# Substitutions in a nanobody against a plasmid stabilization protein

A site that mixes hydrocarbon with charge poses a double problem. A binder must cover the nonpolar side chains closely enough to displace water, yet leave the neighbouring acids and bases either solvated or paired. The plasmid stabilization protein from the Rhizobium/Agrobacterium group presents such a site, formed mainly by helices and an adjoining strand.

Target sequence: MKLRFTPDAVRDLEELRDWLMPRSPSGHRHVVSAIRAALLRIQDQPQSGRPTARPDIREAIEPRYGFILPYTVRGNVLWVLRVYNARRHPLIWTDDSFG

Starting nanobody (VHH): QVQLQESGGGLVQAGGSLRLSCAASGRTSSIGQTGWYRQAPGKEREFVATISSDGSTNYADSVKGRFTISRDNAKNTVYLQMNSLKPEDTAVYYCAAMVGFLALLNLDSEDLYTYWGQGTQVTVSS

Computed backbone of the complex, before any changes:
Amino acid sequence: MKLRFTPDAVRDLEELRDWLMPRSPSGHRHVVSAIRAALLRIQDQPQSGRPTARPDIREAIEPRYGFILPYTVRGNVLWVLRVYNARRHPLIWTDDSFG
Amino acid sequence: QVQLQESGGGLVQAGGSLRLSCAASGRTSSIGQTGWYRQAPGKEREFVATISSDGSTNYADSVKGRFTISRDNAKNTVYLQMNSLKPEDTAVYYCAAMVGFLALLNLDSEDLYTYWGQGTQVTVSS
């Protein structure tokens, strides 16, 4: 299954990197690894995400840091719609997001 | 966001050379990897070469030894030097860019490239 990211999801990832990389390069590596694992899981098992109120949208839960990755499947493409932390506003990252 | 513009395509005889340019504008600091792809009429788009922000390069087997990808950070431009051109190199050449976070996923997929240029035609006559 092909994996693609919407412009919103790309922006979420850019903001995460911009905030985290200068503050904790090791934290950034751990977050990249955790998000990669979540992405590989839904790519292999597109029905593994939890259902949402939208029947066409499921959510991957990244359990280590609390990231949520809503996604939809269109044909052979899995679209990642956003990447955000469930405990925080999606566009605001803090040090406790990685503890 | 990022905008990409290719240039340097044209008509060249077999055995000749061309240099393609991919100029990036906008949030260029977010780019983690730039690649070249090509598509001949009636065929699927295929990988040609990539260059990562750390300078690492990768090439398709069909172009190794003939093509060289390079970057000029001062100009925000990636180049594809194409030597010993063959008629089968005839295609529209596209540059594409992947943001740094996605490049670090190391999934090595065309589908992760978010930004694409409009393409430049390269025609190699026999």

Every structure here is computed, and every verdict on binding comes from a prediction rather than a measurement. Residues are numbered sequentially along each chain, not by an antibody scheme.

In the starting model, the binder's CDR3 loop supplies most of the contact, laying Phe101 and several leucines across a nonpolar surface that includes target Phe5, Leu13, Val32 and Leu40. Binder Asp111 pairs with target Arg4, while CDR1 meets the target's acidic Glu14 and Asp18. Each variant is made from the best design so far and compared with it.

## S30K

The S30K variant is a poorer predicted binder than the starting design. Binder Ser30 rests against target Glu14 and hydrogen-bonds to it. Lysine gives up that contact for a salt bridge to target Asp18, which loses its pairing with binder Arg27. The added charge appears merely to replace an existing ion pair, at the cost of a hydrogen bond.

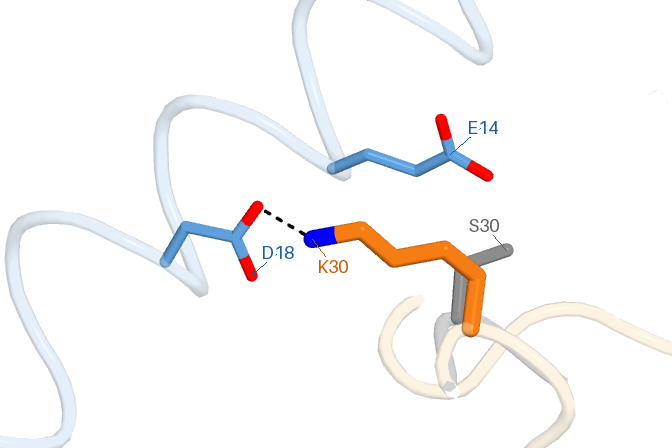
S30K beside target Glu14 and Asp18, with the old side chain in gray, the new one in orange and target residues in blue. In every panel, a dashed line is a polar contact in that particular model; some don't hold up in repeat predictions, and the text doesn't count them.

## L107D

Computed binding drops steeply with L107D. Leu107, in CDR3, lies against target Leu40, and with aspartate in its place the complex cannot be modelled reliably. A carboxylate is costly to strip of water, and a leucine neighbour probably offers nothing to repay that cost.

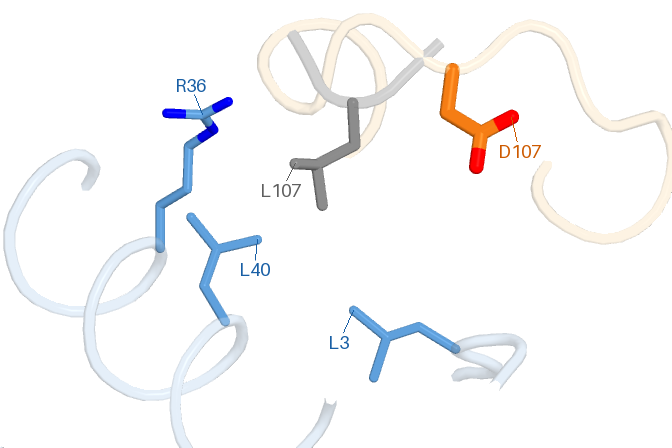
L107D with target Leu3, Arg36 and Leu40.

## G32S

G32S, in CDR1, gives a poorer predicted binder. Neither residue keeps a steady contact with the target, yet the nanobody shifts. It gains contacts, including binder Leu107 with target Leu3, but loses the bridge to target Asp18 and packing on target Val10 and Leu16. The effect seems indirect, perhaps because glycine permits a backbone shape that serine disfavors.

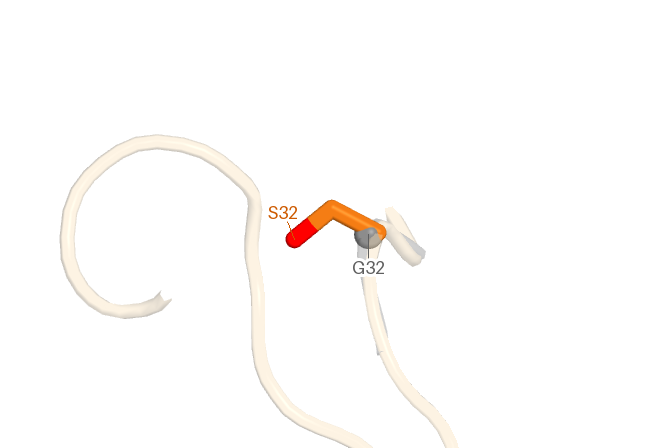
G32S, with the old binder laid onto the new pose and no target residue near enough to draw.

## M98I+L102P+D111E

With M98I+L102P+D111E, computed binding goes down sharply. In the starting binder, Met98 has no steady partner, Leu102 covers target Phe5 and Leu13, and Asp111 meets target Lys2 and Arg4. The variant has no dependable binding geometry. Proline may distort the loop, or the longer glutamate may misplace its charge, but the effects cannot be separated.

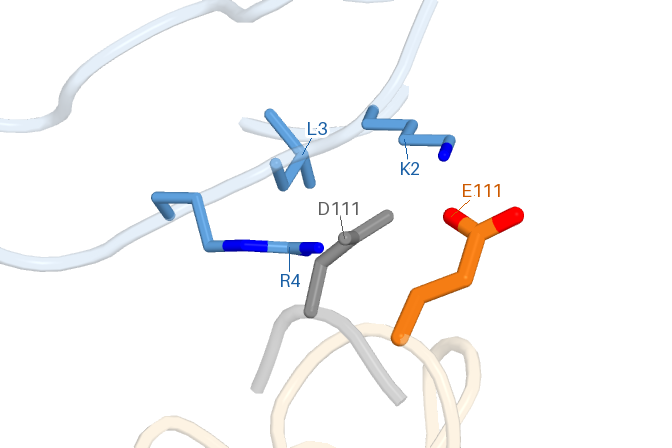
D111E with target Lys2, Leu3 and Arg4.

## F101L+L105I+N106D

F101L+L105I+N106D is a much poorer predicted binder. Binder Phe101 ordinarily sits among target Leu13, Leu16, Arg17, Val32 and Ile35. Binder Leu105 contacts target Leu39 and Arg36, with a backbone hydrogen bond to the latter, which binder Asn106 only grazes. No convincing complex emerges for the variant. Losing the broad ring and moving a branch point could both spoil the fit, even though those positions stay nonpolar.

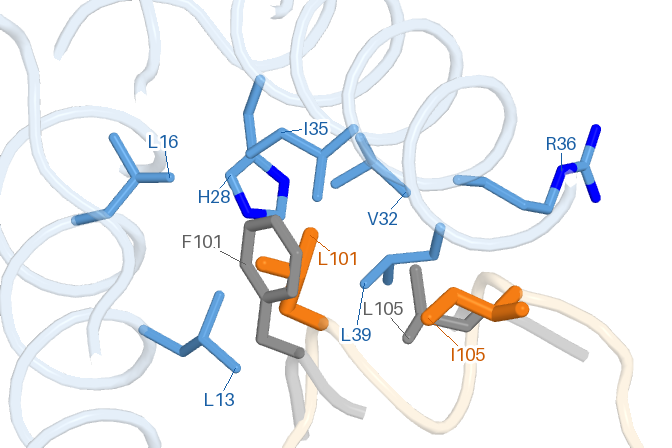
F101L and L105I among target Leu13, Leu16, Val32, Ile35, Arg36 and Leu39.

## L104I+D111N+Y115I

Computed binding falls a long way for L104I+D111N+Y115I, and the nanobody's placement becomes uncertain. Beforehand, binder Leu104 lies on target Val32, and binder Tyr115 brushes target Val10 and Glu14. Asparagine at 111 keeps aspartate's size but lacks the charge that pairs with target Arg4, which is one plausible contributor.

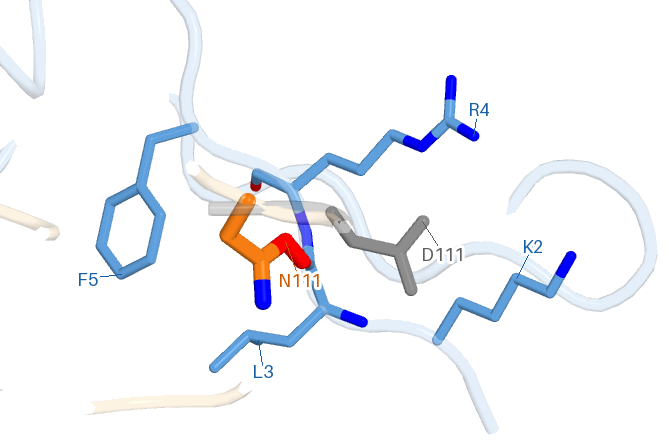
D111N with target Lys2, Leu3, Arg4 and Phe5.

## R27K+F101R+L104S

The combination R27K+F101R+L104S is a poorer predicted binder. Binder Lys27 does not retain the bridge to target Asp18, Arg101 keeps only target Arg17 from the ring's former partners, and Ser104 skims target His28 and Val32. The nanobody moves, and its framework Glu44 pairs with target Lys2. Lost aromatic packing is a likely cost, though it is not isolated here.

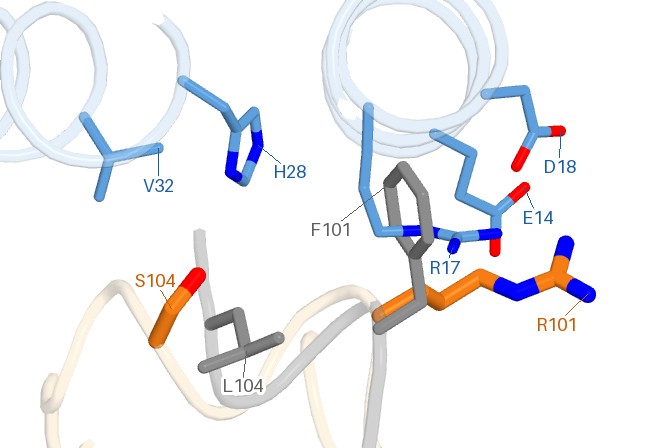
F101R and L104S near target Glu14, Arg17, Asp18, His28 and Val32, with the old binder laid onto the new pose.

## Y115H

Y115H lowers computed binding. Binder Tyr115 makes only glancing contact with target Val10 and Glu14, and the smaller histidine makes none that lasts. So small a change in contact does not readily explain the result.

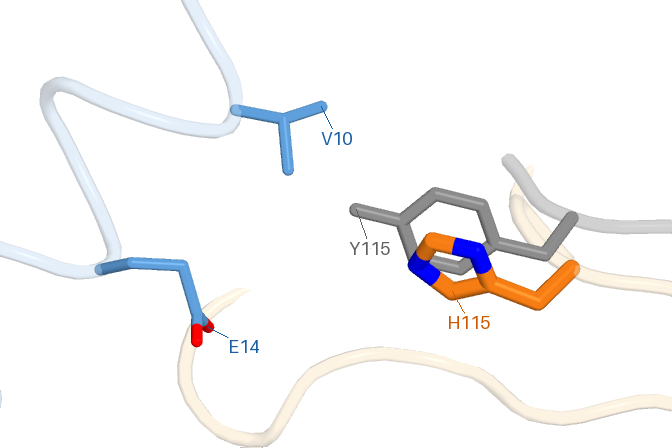
Y115H with target Val10 and Glu14.

## G100K

The G100K variant is a better predicted binder and replaces the starting nanobody as the best design so far. Gly100, in CDR3, hardly reaches target Arg17, whereas lysine lies against it, and binder Phe101 gives up its own contact with that arginine. Two positive charges now sit close together. Their hydrocarbon stems may pack well enough to outweigh the repulsion, particularly if the charged tips stay in water.

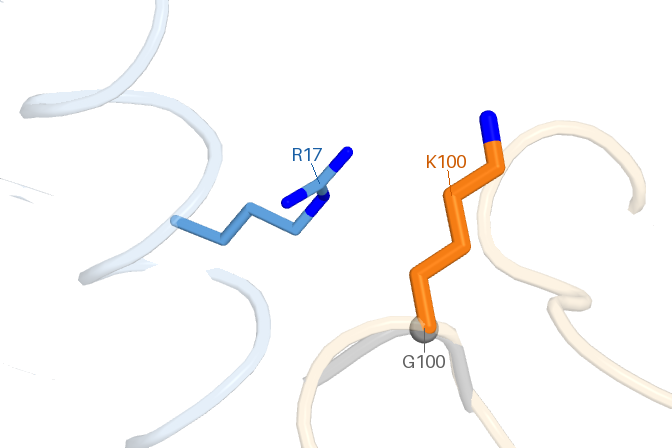
G100K with target Arg17.

## N106L+D111E+L112I

Adding N106L+D111E+L112I sends computed binding far down. In the best design so far, Asn106 is at the fringe of target Arg36, Asp111 pairs with target Arg4, and Leu112 rests on target Phe5. The variant cannot be placed with confidence. Two of the substitutions preserve chemical class, so length and branching may matter near the target's strand, although the new leucine could also be responsible.

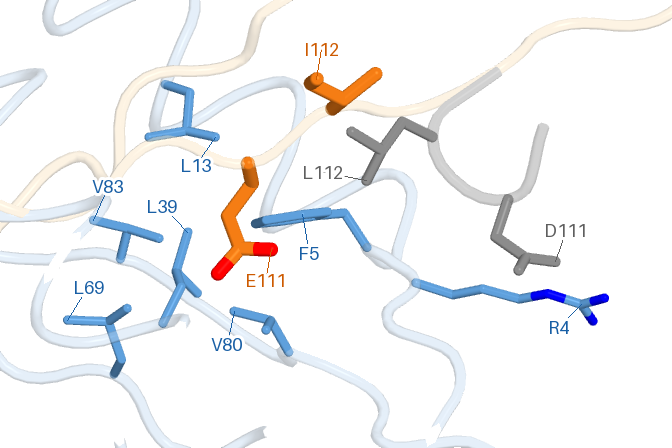
D111E and L112I near target Arg4, Phe5, Leu13 and Leu39, with the variant laid onto the earlier design's pose.

## L104S

Computed binding goes up with L104S alone, and it is carried forward with G100K. Serine still contacts target Val32, as leucine did, and binder Leu107 gains packing on target Arg36. The leucine's bulk seems unnecessary, and removing it may let the loop settle more closely. This also suggests that the decline with R27K+F101R+L104S owes more to the other two substitutions.

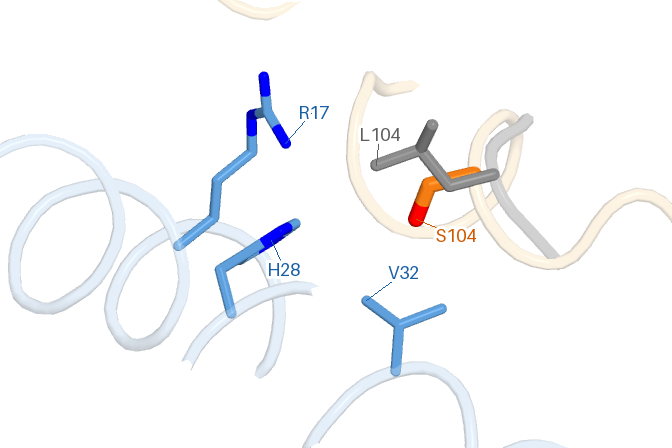
L104S with target Arg17, His28 and Val32.

## R27S+L105V+N106G

R27S+L105V+N106G makes a far poorer predicted binder. Binder Ser27 loses the bridge to target Asp18. Binder Val105 keeps the backbone hydrogen bond to target Arg36 but no longer packs against it or target Leu39, while Gly106 stays marginal. The nanobody shifts, trading the contacts of its Val99 and Lys100 for new ones through Phe101 and Leu107. Shorter side chains at 27 and 105 plausibly lack the necessary reach.

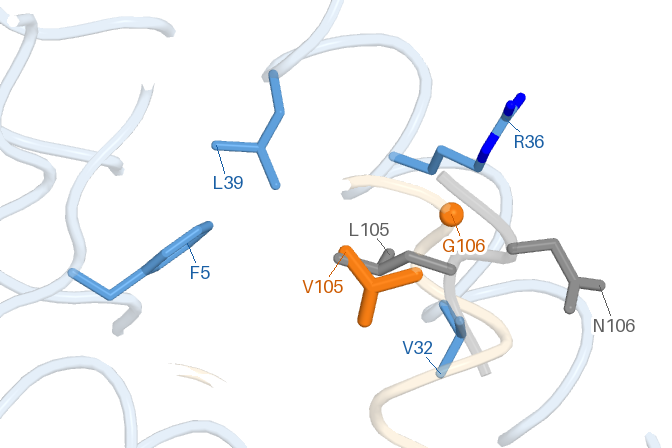
L105V and N106G with target Phe5, Val32, Arg36 and Leu39.

## T114V

T114V leaves computed binding about level and is not kept. Threonine and valine have nearly the same shape, and in this design each only brushes target Val10. Elsewhere, a hydrogen bond to target Glu14 passes from the binder's Phe101 backbone to its Ser30, and binder Asp111 adds packing on target Arg4, with no evident net benefit.

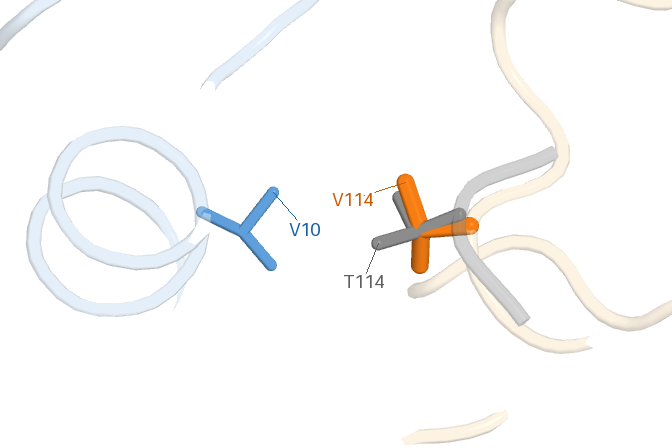
T114V with target Val10.

## V99T

The V99T variant is neither a clearly better nor a clearly poorer predicted binder, so the best design so far stands. Threonine preserves valine's packing on target Val10 and Glu14 and adds a hydrogen bond to the glutamate. Dehydrating the hydroxyl may offset that gain, as may the lost contact between binder Leu102 and target Leu13.

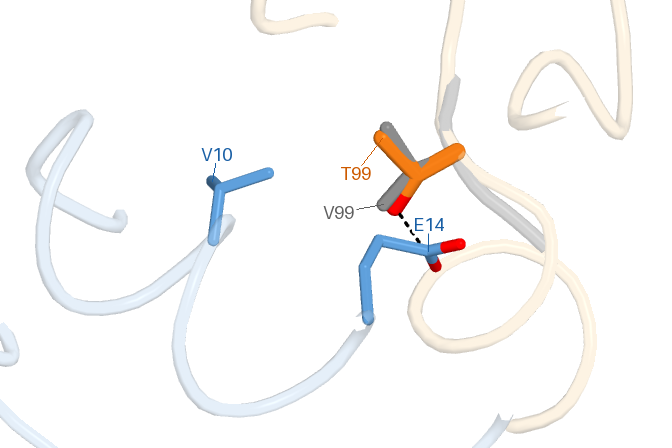
V99T with target Val10 and Glu14.

## L105Q+L107T+D111F

A large fall in computed binding follows L105Q+L107T+D111F, and no trustworthy arrangement of the complex remains. The two binder leucines that cover target Arg36, Leu39 and Leu40 become polar, while the acid facing target Lys2 and Arg4 becomes an aromatic ring. Each substitution appears to run against the local chemistry.

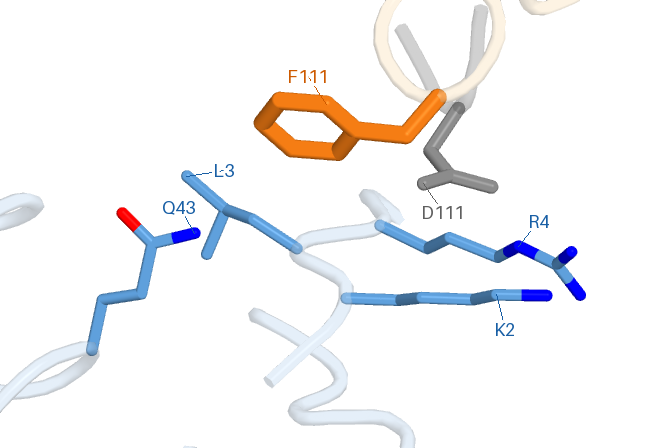
D111F near target Lys2, Leu3, Arg4 and Gln43, with the variant laid onto the earlier design's pose.

## V99T+N106G+T114V

V99T+N106G+T114V is a better predicted binder, and all three substitutions are carried forward. Binder Thr99 hydrogen-bonds to target Glu14, Gly106 drops a faint contact with target Arg36, and Val114 now sits against target Phe5 and Val10. Binder Asp111 gains packing on target Leu3 and a hydrogen bond to its backbone, and Phe101 regains target Arg17. Binder Leu102 and Leu105 release target Leu13 and Leu39, respectively.

V99T and T114V each make little difference alone. Glycine may free the loop to take advantage of them, but N106G is not tested alone, so the gain belongs to the combination.

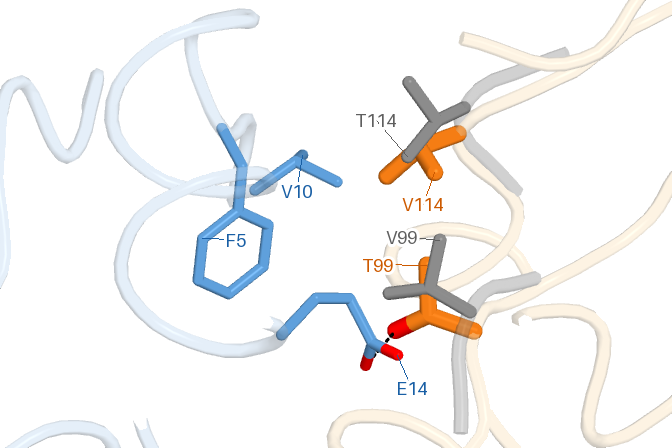
V99T and T114V with target Phe5, Val10 and Glu14.

## T99D+K100G+L105G

Computed binding goes down heavily with T99D+K100G+L105G, leaving the bound geometry unresolved. Aspartate puts a negative charge where binder Thr99 bonds to target Glu14, and the glycines remove side chains that lie against target Arg17 and Arg36. Repulsion, lost packing and a looser loop could all contribute.

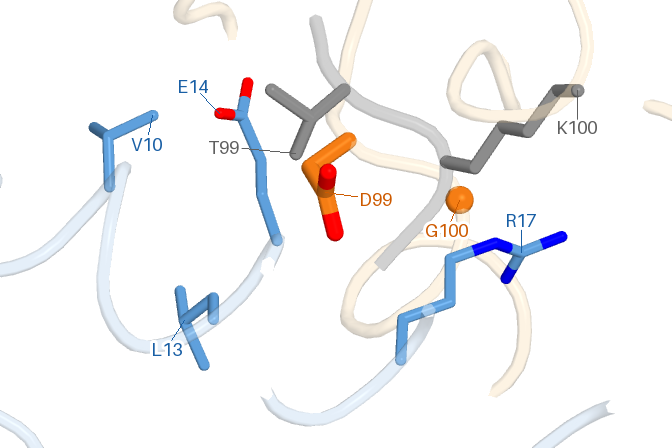
T99D and K100G with target Val10, Leu13, Glu14 and Arg17.

## L107M

With L107M, computed binding is essentially unchanged, and leucine stays. Methionine covers the same target residues, Arg36 and Leu40. Taken with L107D, this suggests that the position needs nonpolar bulk but allows some freedom of shape.

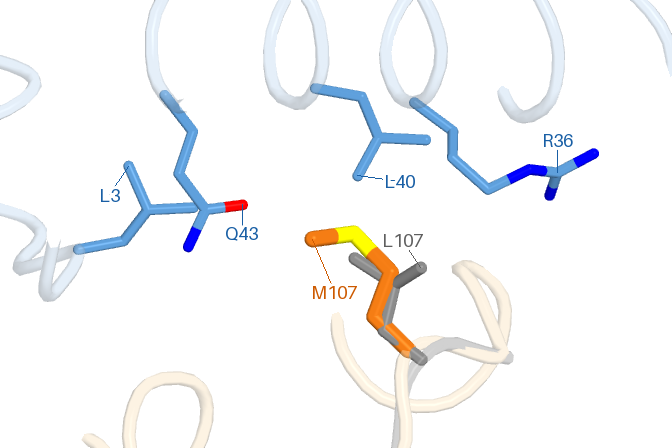
L107M with target Leu3, Arg36, Leu40 and Gln43.

## R27S+L105I+D111W

The R27S+L105I+D111W variant is a much poorer predicted binder. CDR1 loses both the bridge to target Asp18 and Ser30's contact with target Glu14. Binder Trp111 lies against target Leu3 and Arg4 but lacks aspartate's hydrogen bond to the strand backbone. Binder Ile105 retains the contacts with target Arg36, which makes the lost polar interactions the likelier cause.

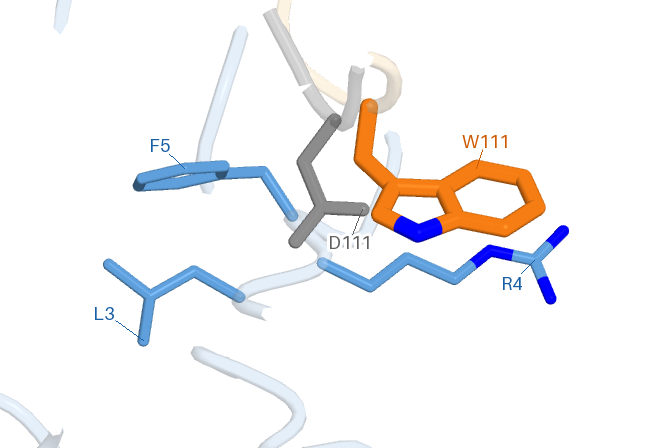
D111W near target Leu3, Arg4 and Phe5, with the old binder laid onto the new pose.

## The resulting design and what the target favors

The best design overall carries V99T+G100K+L104S+N106G+T114V, all in CDR3. It is a far better predicted binder than the starting nanobody, and its interface is modelled with confidence.

Final sequence: QVQLQESGGGLVQAGGSLRLSCAASGRTSSIGQTGWYRQAPGKEREFVATISSDGSTNYADSVKGRFTISRDNAKNTVYLQMNSLKPEDTAVYYCAAMTKFLASLGLDSEDLYVYWGQGTQVTVSS

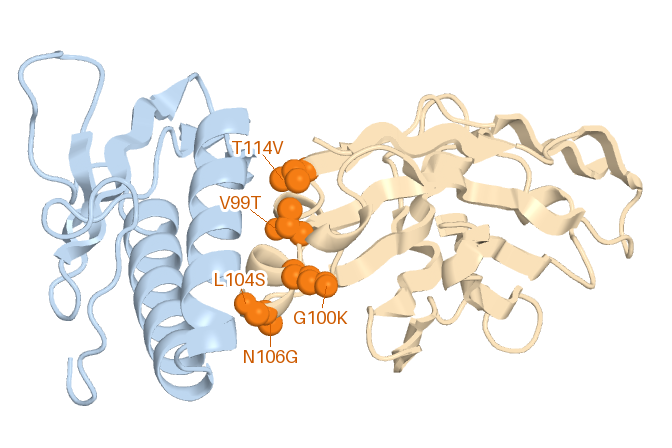
The whole final complex, with the target in pale blue, the binder in pale orange and side chains that differ from the start as orange spheres.

The predictions favor a nonpolar core in CDR3. The binder's aromatic Phe101 lies among target Leu13, Leu16, Val32 and Ile35. Binder Leu102, Leu112 and Val114 gather on target Phe5, and binder Leu105 and Leu107 together cover target Arg36 and Leu40. Methionine serves about equally at 107, whereas aspartate is strongly disfavored.

Around that core, the models favor well-placed polar partners: binder Arg27 for target Asp18, binder Ser30 and Thr99 for target Glu14, and binder Asp111 for the backbone of target Leu3. They also prefer lysine to glycine at binder position 100 and a small serine to leucine at 104. Glycine at 106 is supported only together with Thr99 and Val114.

The predictions argue against a lysine at binder position 30 that competes for target Asp18, and against assuming that binder Gly32 and Tyr115 are free to change because they make little contact. Every variant that replaces the binder's Arg27, Phe101, Leu105 or Asp111 has lower computed binding, even when the replacement is chemically similar. Those substitutions always come with others, so their individual costs are unknown, but the predictions favor leaving these residues in place.